Side-chain edits to a minibinder against an ABM domain-containing protein

The target, an ABM domain-containing protein from Actinomycetes, possibly one domain of it: MSTYIAVSHLQPKEGLRDQLIELLREFAVSMHAEPGGIHYSVHQPIDDPSGPLTVVQAYSSVEAFEEHDAWMRSNVPSLAALLASRPQPPVLHRQVPLSGHAKESFSA

The starting minibinder, 92 residues long: SKMARKPVRYAEGFIKLIEQNRGKIKDPDFVDELIKLARELIEAIKNGSPSVKKIVKKLEKLVEKERKKDKNLMVRVSQIFVNMAKGFAASQ

This is the structural model for those sequences.
């Protein structure tokens, strides 16, 4: 089993940061309707309050990501309207085997 | 076959998501009607029915009305589903 991740950096338009965060919260919850969606999280810089948001996405397969991309297409205009520049397509990365353990999962 | 099935799979997942979070939405009648229309949409898509566009308009109006009176995240997430449904209907 392989996990596939994409990391995106999204620069909000001036004055629209809170709106972008709310839309991304909606996307994060909506991902649970996707059979192959594993994770969707939104992060802010610690030391740069005007810097880009970082979104981490994870899918169970390349196919699951492609399905996500297809159904999100109709929601891209809403996202793009809040961004300083048009979003780049996410670059998908395959997990290196045996590199995804957490501290508490060691005990099994 | 794959293009027609993608909206159905998402709509089925959306129904499950809404049912799992029913208790977070103020108006249970909104939840019931949303799920009913989403199921009708699934059947219309599977059958190639011309009613897809009419069902999507009903979904859009339902969610638009509820968003005016409930700012809950799950109600806002329903708009994402409506946008997908509108995109599919426009491609027909």

The site comprised two helical stretches of the target, E22 to A33 and E67 to N75, plus the loop residues E34 and P35. It mixed acidic side chains with nonpolar ones such as V29 and W71, and the binder met it with helices 1 and 4. All structures and binding effects here were computed, not measured. Each mutant was compared with the baseline, the best design up to that point.

Y10→R with M84→I ranked far lower, and no reliable bound arrangement emerged. Binder Y10 had hydrogen-bonded to target S30 and lain against A33, E34 and W71, while binder M84 had also touched W71. Arginine lacks the aromatic ring and branched isoleucine is less pliable than methionine, so either could have disturbed the fit.

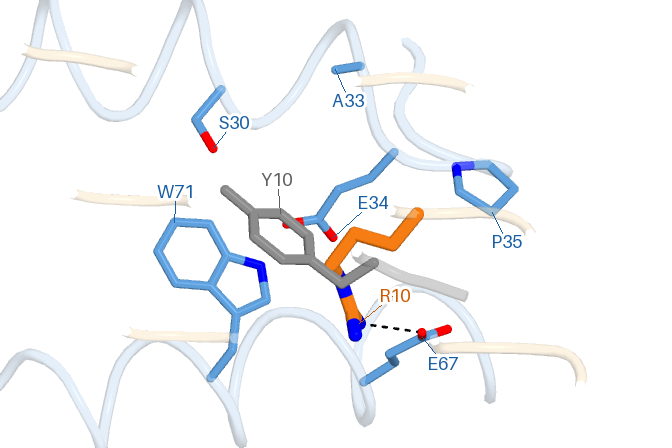
Y10→R near target S30, A33, E34, P35, E67 and W71, with the old side chain gray, the new one orange and target residues blue. Here and below, any dashes link polar atoms that lie close in one sampled model; the text follows the consensus of the predictions, so the two can differ.

For L73→N with V77→L, the predicted effect was strongly negative, leaving the binder's placement uncertain. Both original residues had rested on target E26 and V29, with binder V77 also reaching S30. Polar asparagine may have covered V29 poorly, or leucine may have crowded the patch.

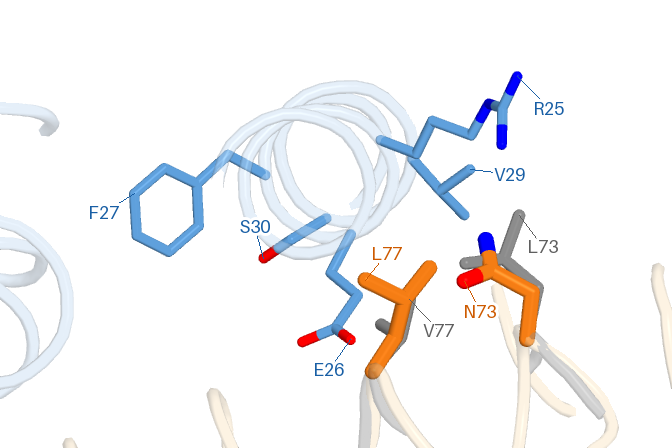
V77→L and L73→N, overlaid on the baseline pose, near target E26, V29 and S30.

Y10→L with N83→E was expected to be a much weaker binder and gave no trustworthy complex. Leucine could not keep the tyrosine's hydrogen bond to target S30. Binder N83 had bonded to target S74 and N75, and glutamate would have replaced its neutral amide with a charge that cannot donate hydrogen bonds.

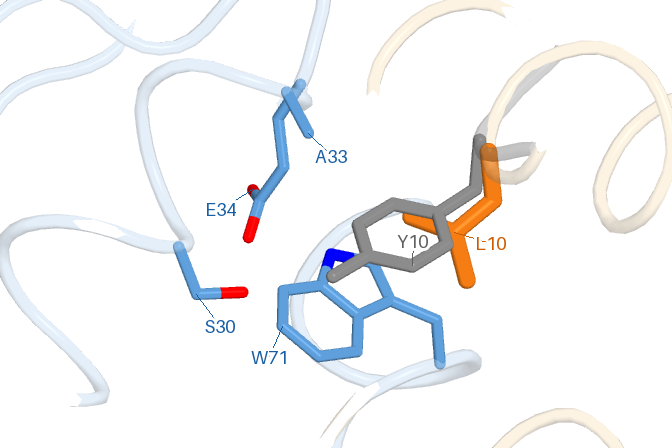
Y10→L, overlaid on the baseline pose, near target S30, A33, E34 and W71.

M3→A with K6→F ranked higher and became the baseline. Binder K6 had touched target E67, and F6 kept that contact while adding W71. An aromatic ring beside tryptophan was a plausible source of the gain, since position 3 had no lasting target contact in either form, but the edits were not separated.

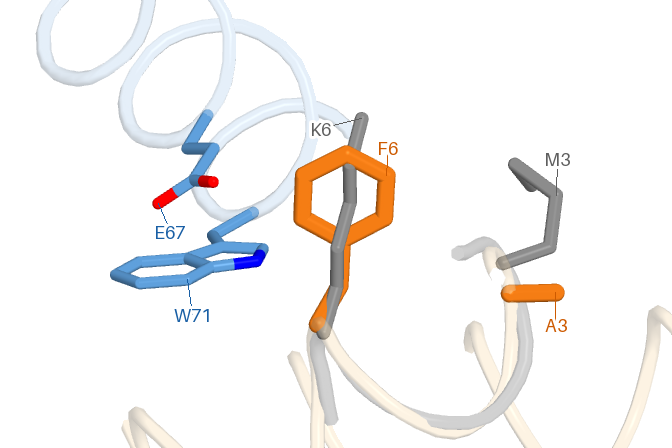
K6→F and M3→A, with target E67 and W71.

V77→R with M84→V ranked much lower, with no dependable placement on the target. Arginine put a long, charged chain where valine had nestled among target E26, V29 and S30. At binder position 84, methionine's reach to target W71 and M72 gave way to a branched residue less suited to helices.

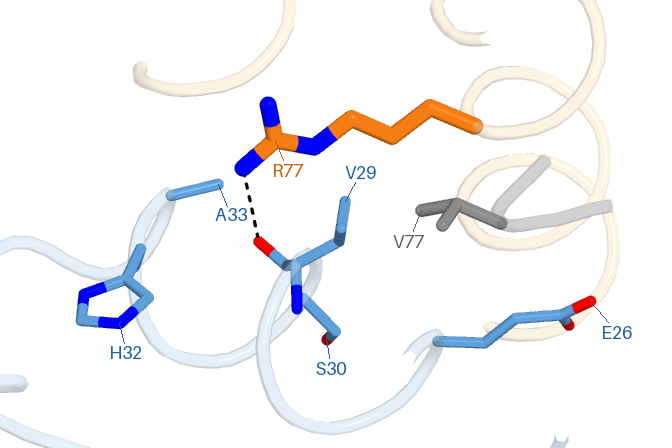
V77→R near target E26, V29, S30, H32 and A33.

The predicted effect of E60→Q with I80→T was negative. Binder I80 had spanned target E26, F27, S30 and N75, whereas the smaller, more polar threonine reached only S30. Binder N83 also stopped resting against N75. With position 60 away from the interface, lost nonpolar bulk at 80 seemed the likelier cause.

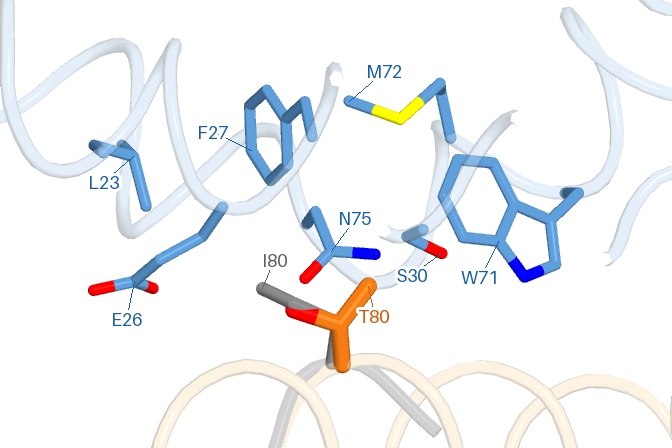
I80→T among target residues including E26, F27, S30 and N75.

R5→Y with V77→I was expected to bind far more weakly. Binder R5 had only grazed target E67, and tyrosine made no lasting contact. Isoleucine kept all of valine's partners, yet binder M74 lost target V29 and binder I80 lost its packing against N75. The extra carbon may have nudged helix 4 out of place.

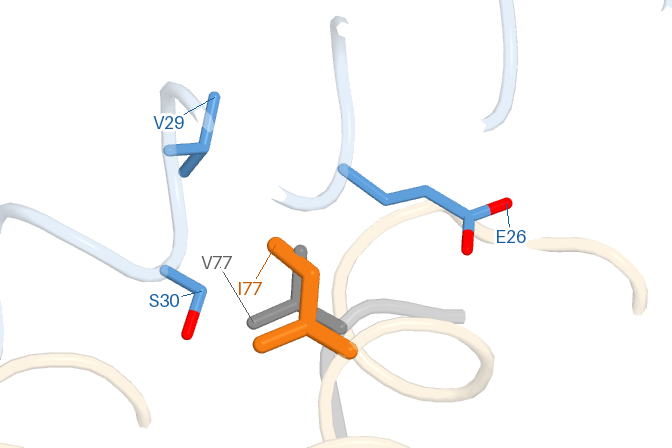
V77→I beside target E26, V29 and S30.

R76→Y with M84→Q ranked far lower, and the complex could not be modelled convincingly. Tyrosine removed the positive charge behind binder R76's salt bridges to target E22 and E26. Glutamine put a polar amide where methionine had met target W71 and M72. Either change might have been costly.

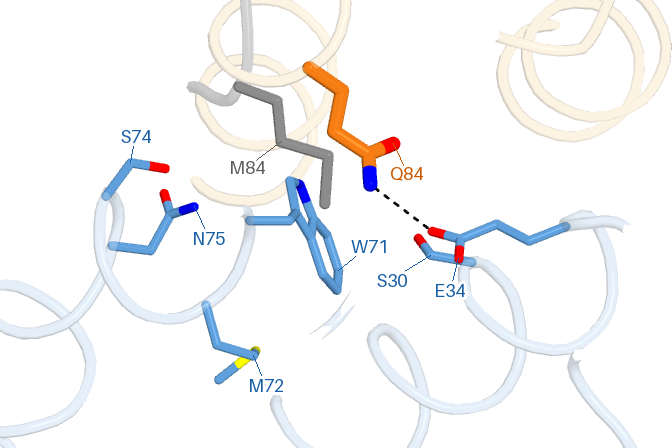
M84→Q near target W71, M72, S74 and N75.

M84→A alone had a positive predicted effect and was carried forward. Alanine still touched target W71 but gave up M72, and binder N83 lost its backbone hydrogen bond to target S74. These losses did not explain the gain, though alanine's strong preference for helices may have helped.

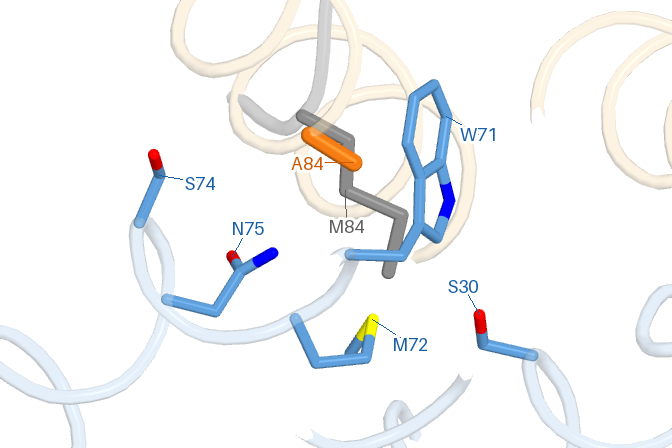
M84→A near target W71, M72, S74 and N75.

P7→M alone ranked much lower. Binder P7 had sat against target W71, which methionine merely brushed. Binder A84 and F88 lost W71 too, and binder I80 lost target M72. The compact proline ring apparently let both helices gather around the tryptophan in a way the longer chain did not.

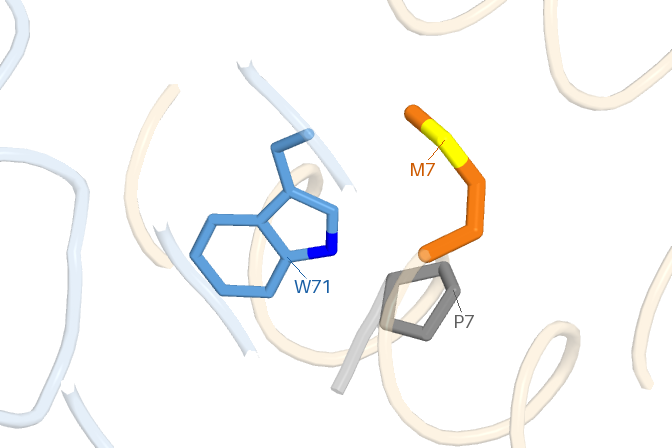
P7→M beside target W71.

F6→W with A84→P was expected to be a far weaker binder, and its position on the target was unresolved. Tryptophan enlarged a ring that had touched target P35, E67 and W71. Proline, replacing an alanine that also met W71, lacks a backbone NH and could have distorted helix 4.

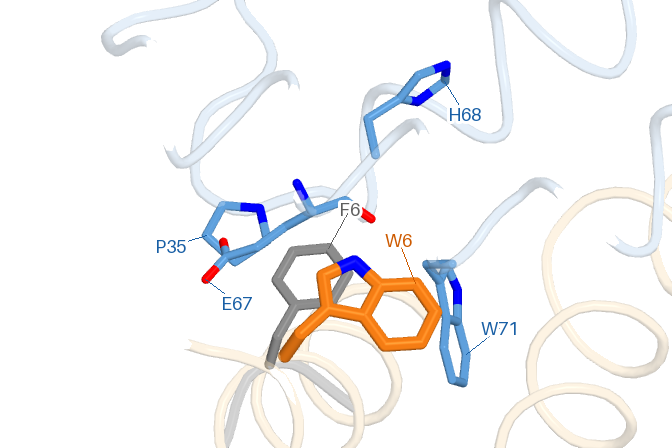
F6→W, overlaid on the baseline pose, near target P35, E67, H68 and W71.

F81→L with A84→L ranked about level, so the baseline stood. Position 81 had no stable target contact either way, while L84 met target M72 instead of W71. Binder F6 gained target E34, H68 and M72, but binder Y10 lost W71 and I80 lost its backbone bond to target N75. These shifts may have cancelled, and position 84 evidently did not have to be small.

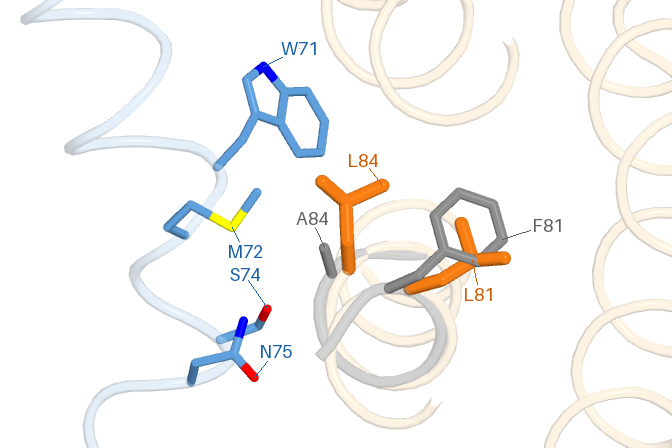
A84→L and F81→L, with target W71, M72, S74 and N75.

The predicted effect of F6→W with Y10→W was roughly neutral, and neither was kept. Binder W6 held target E67 and W71 but lost P35. Binder W10 traded target A33 and the S30 hydrogen bond for P35 and H68, while binder P7 and F88 lost W71. Large aromatics thus seemed tolerable here, which pointed toward proline as the problem in the earlier F6→W mutant.

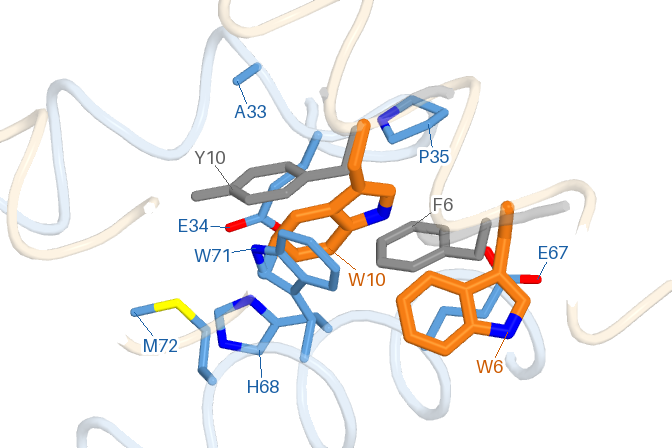
Y10→W and F6→W near target E34, P35, E67, H68 and W71.

F14→Y with F81→L ranked far lower. Binder F14 had just skimmed target A33, whereas Y14 lay against S30, A33 and W71 and took over the S30 hydrogen bond. Binder L81 reached W71 as well. Binder Y10 shifted toward target P35, A64 and E67, and F6 lost P35 and E67. The new contacts may have come at the price of displacing helix 1.

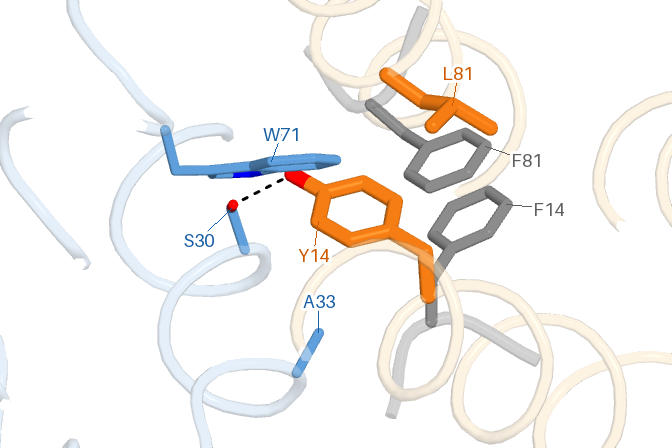
F14→Y and F81→L, with target S30, A33 and W71.

G13→R with I80→L had a strongly negative predicted effect. Glycine had hardly met target A33, while arginine reached A33 and P35. Leucine kept target F27 and N75 but exchanged S30 and M72 for E26. Despite gains for binder F81 and N83, binder F6, L17 and F88 lost target P35, V29 and W71, respectively. Added bulk at 13 or altered branching at 80 could have upset the fit.

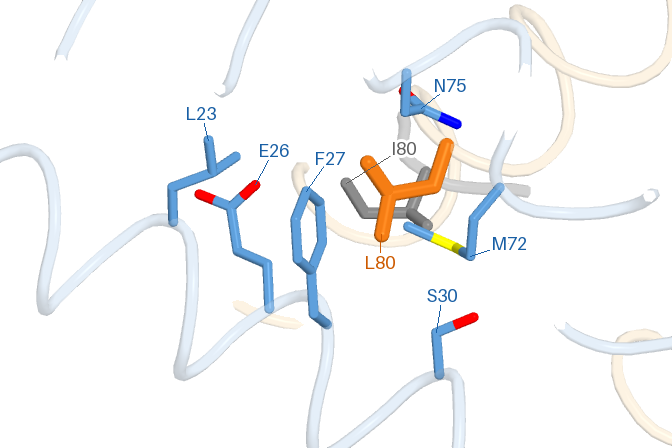
I80→L among target residues including E26, F27, S30, M72 and N75.

F6→L with R76→E was expected to bind much more weakly, and no credible docking resulted. Leucine removed the aromatic ring beside target W71. Glutamate, although it might have suited nearby target R25, would have replaced the salt bridges to E22 and E26 with repulsion.

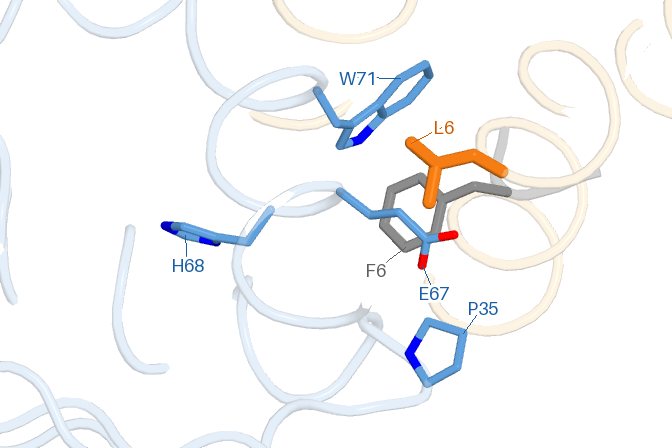
F6→L, overlaid on the baseline pose, near target P35, E67, H68 and W71.

K54→E with M74→Y ranked higher and formed the new baseline. Tyrosine kept methionine's contact with target V29, and binder F81 gained target W71. Position 54, in helix 3, stayed clear of the target. A broader ring may have covered V29 better, but an indirect effect of the charge reversal remained possible.

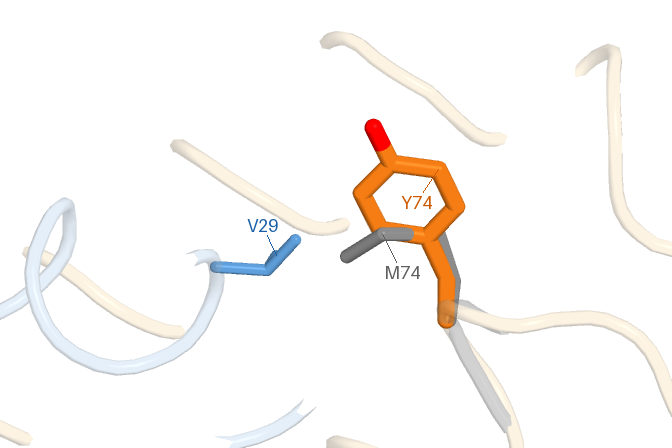
M74→Y beside target V29.

V77→D with N83→A ranked much lower and yielded no reliable complex. Aspartate would have set a negative charge against target E26 and nonpolar V29, where valine had fitted. Alanine removed the amide through which binder N83 had hydrogen-bonded to target N75.

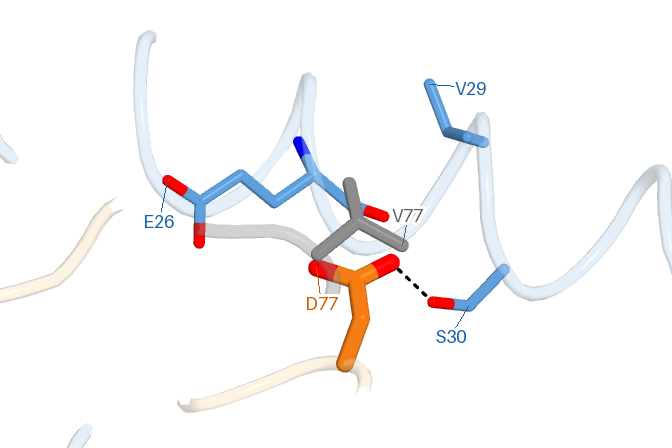
V77→D near target E26, V29 and S30.

The best design carried M3→A, K6→F, K54→E, M74→Y and M84→A. It ranked far higher than the start, with a confidently predicted interface.

Its sequence: SKAARFPVRYAEGFIKLIEQNRGKIKDPDFVDELIKLARELIEAIKNGSPSVKEIVKKLEKLVEKERKKDKNLYVRVSQIFVNAAKGFAASQ

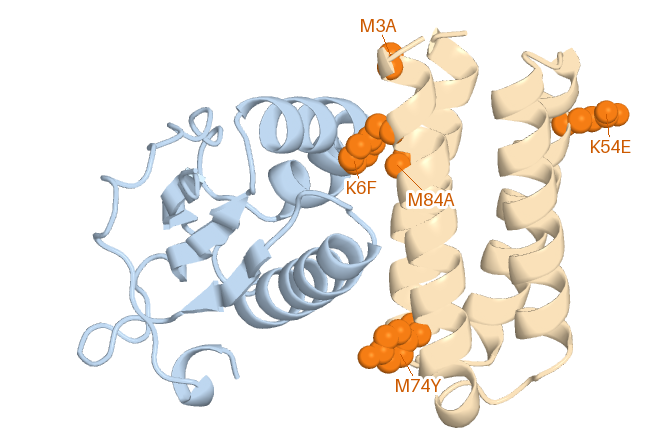
The whole final complex, with the target pale blue, the binder pale orange and side chains that differ from the start as orange spheres.

The predictions favored a binder that surrounded target W71 with nonpolar side chains: aromatics at 6 and 10, proline at 7 and alanine at 84, supported by F81 and F88. Target V29 was best covered by binder L17, L73, Y74 and V77, with isoleucine at 80 reaching target F27 and M72. At the polar edges, the favored design kept binder R76 for target E22 and E26, and the amide of binder N83 for target N75.

The predictions argued against methionine at 7, proline at 84, a smaller polar residue at 80, loss of the positive charge at 76, and larger or charged replacements for V77. Only M84→A and P7→M were tried alone, so the other preferences remained inferences from paired edits. Extra contacts were not enough in themselves, as mutants that gained them at 13 or 14 disturbed existing ones and ranked far lower.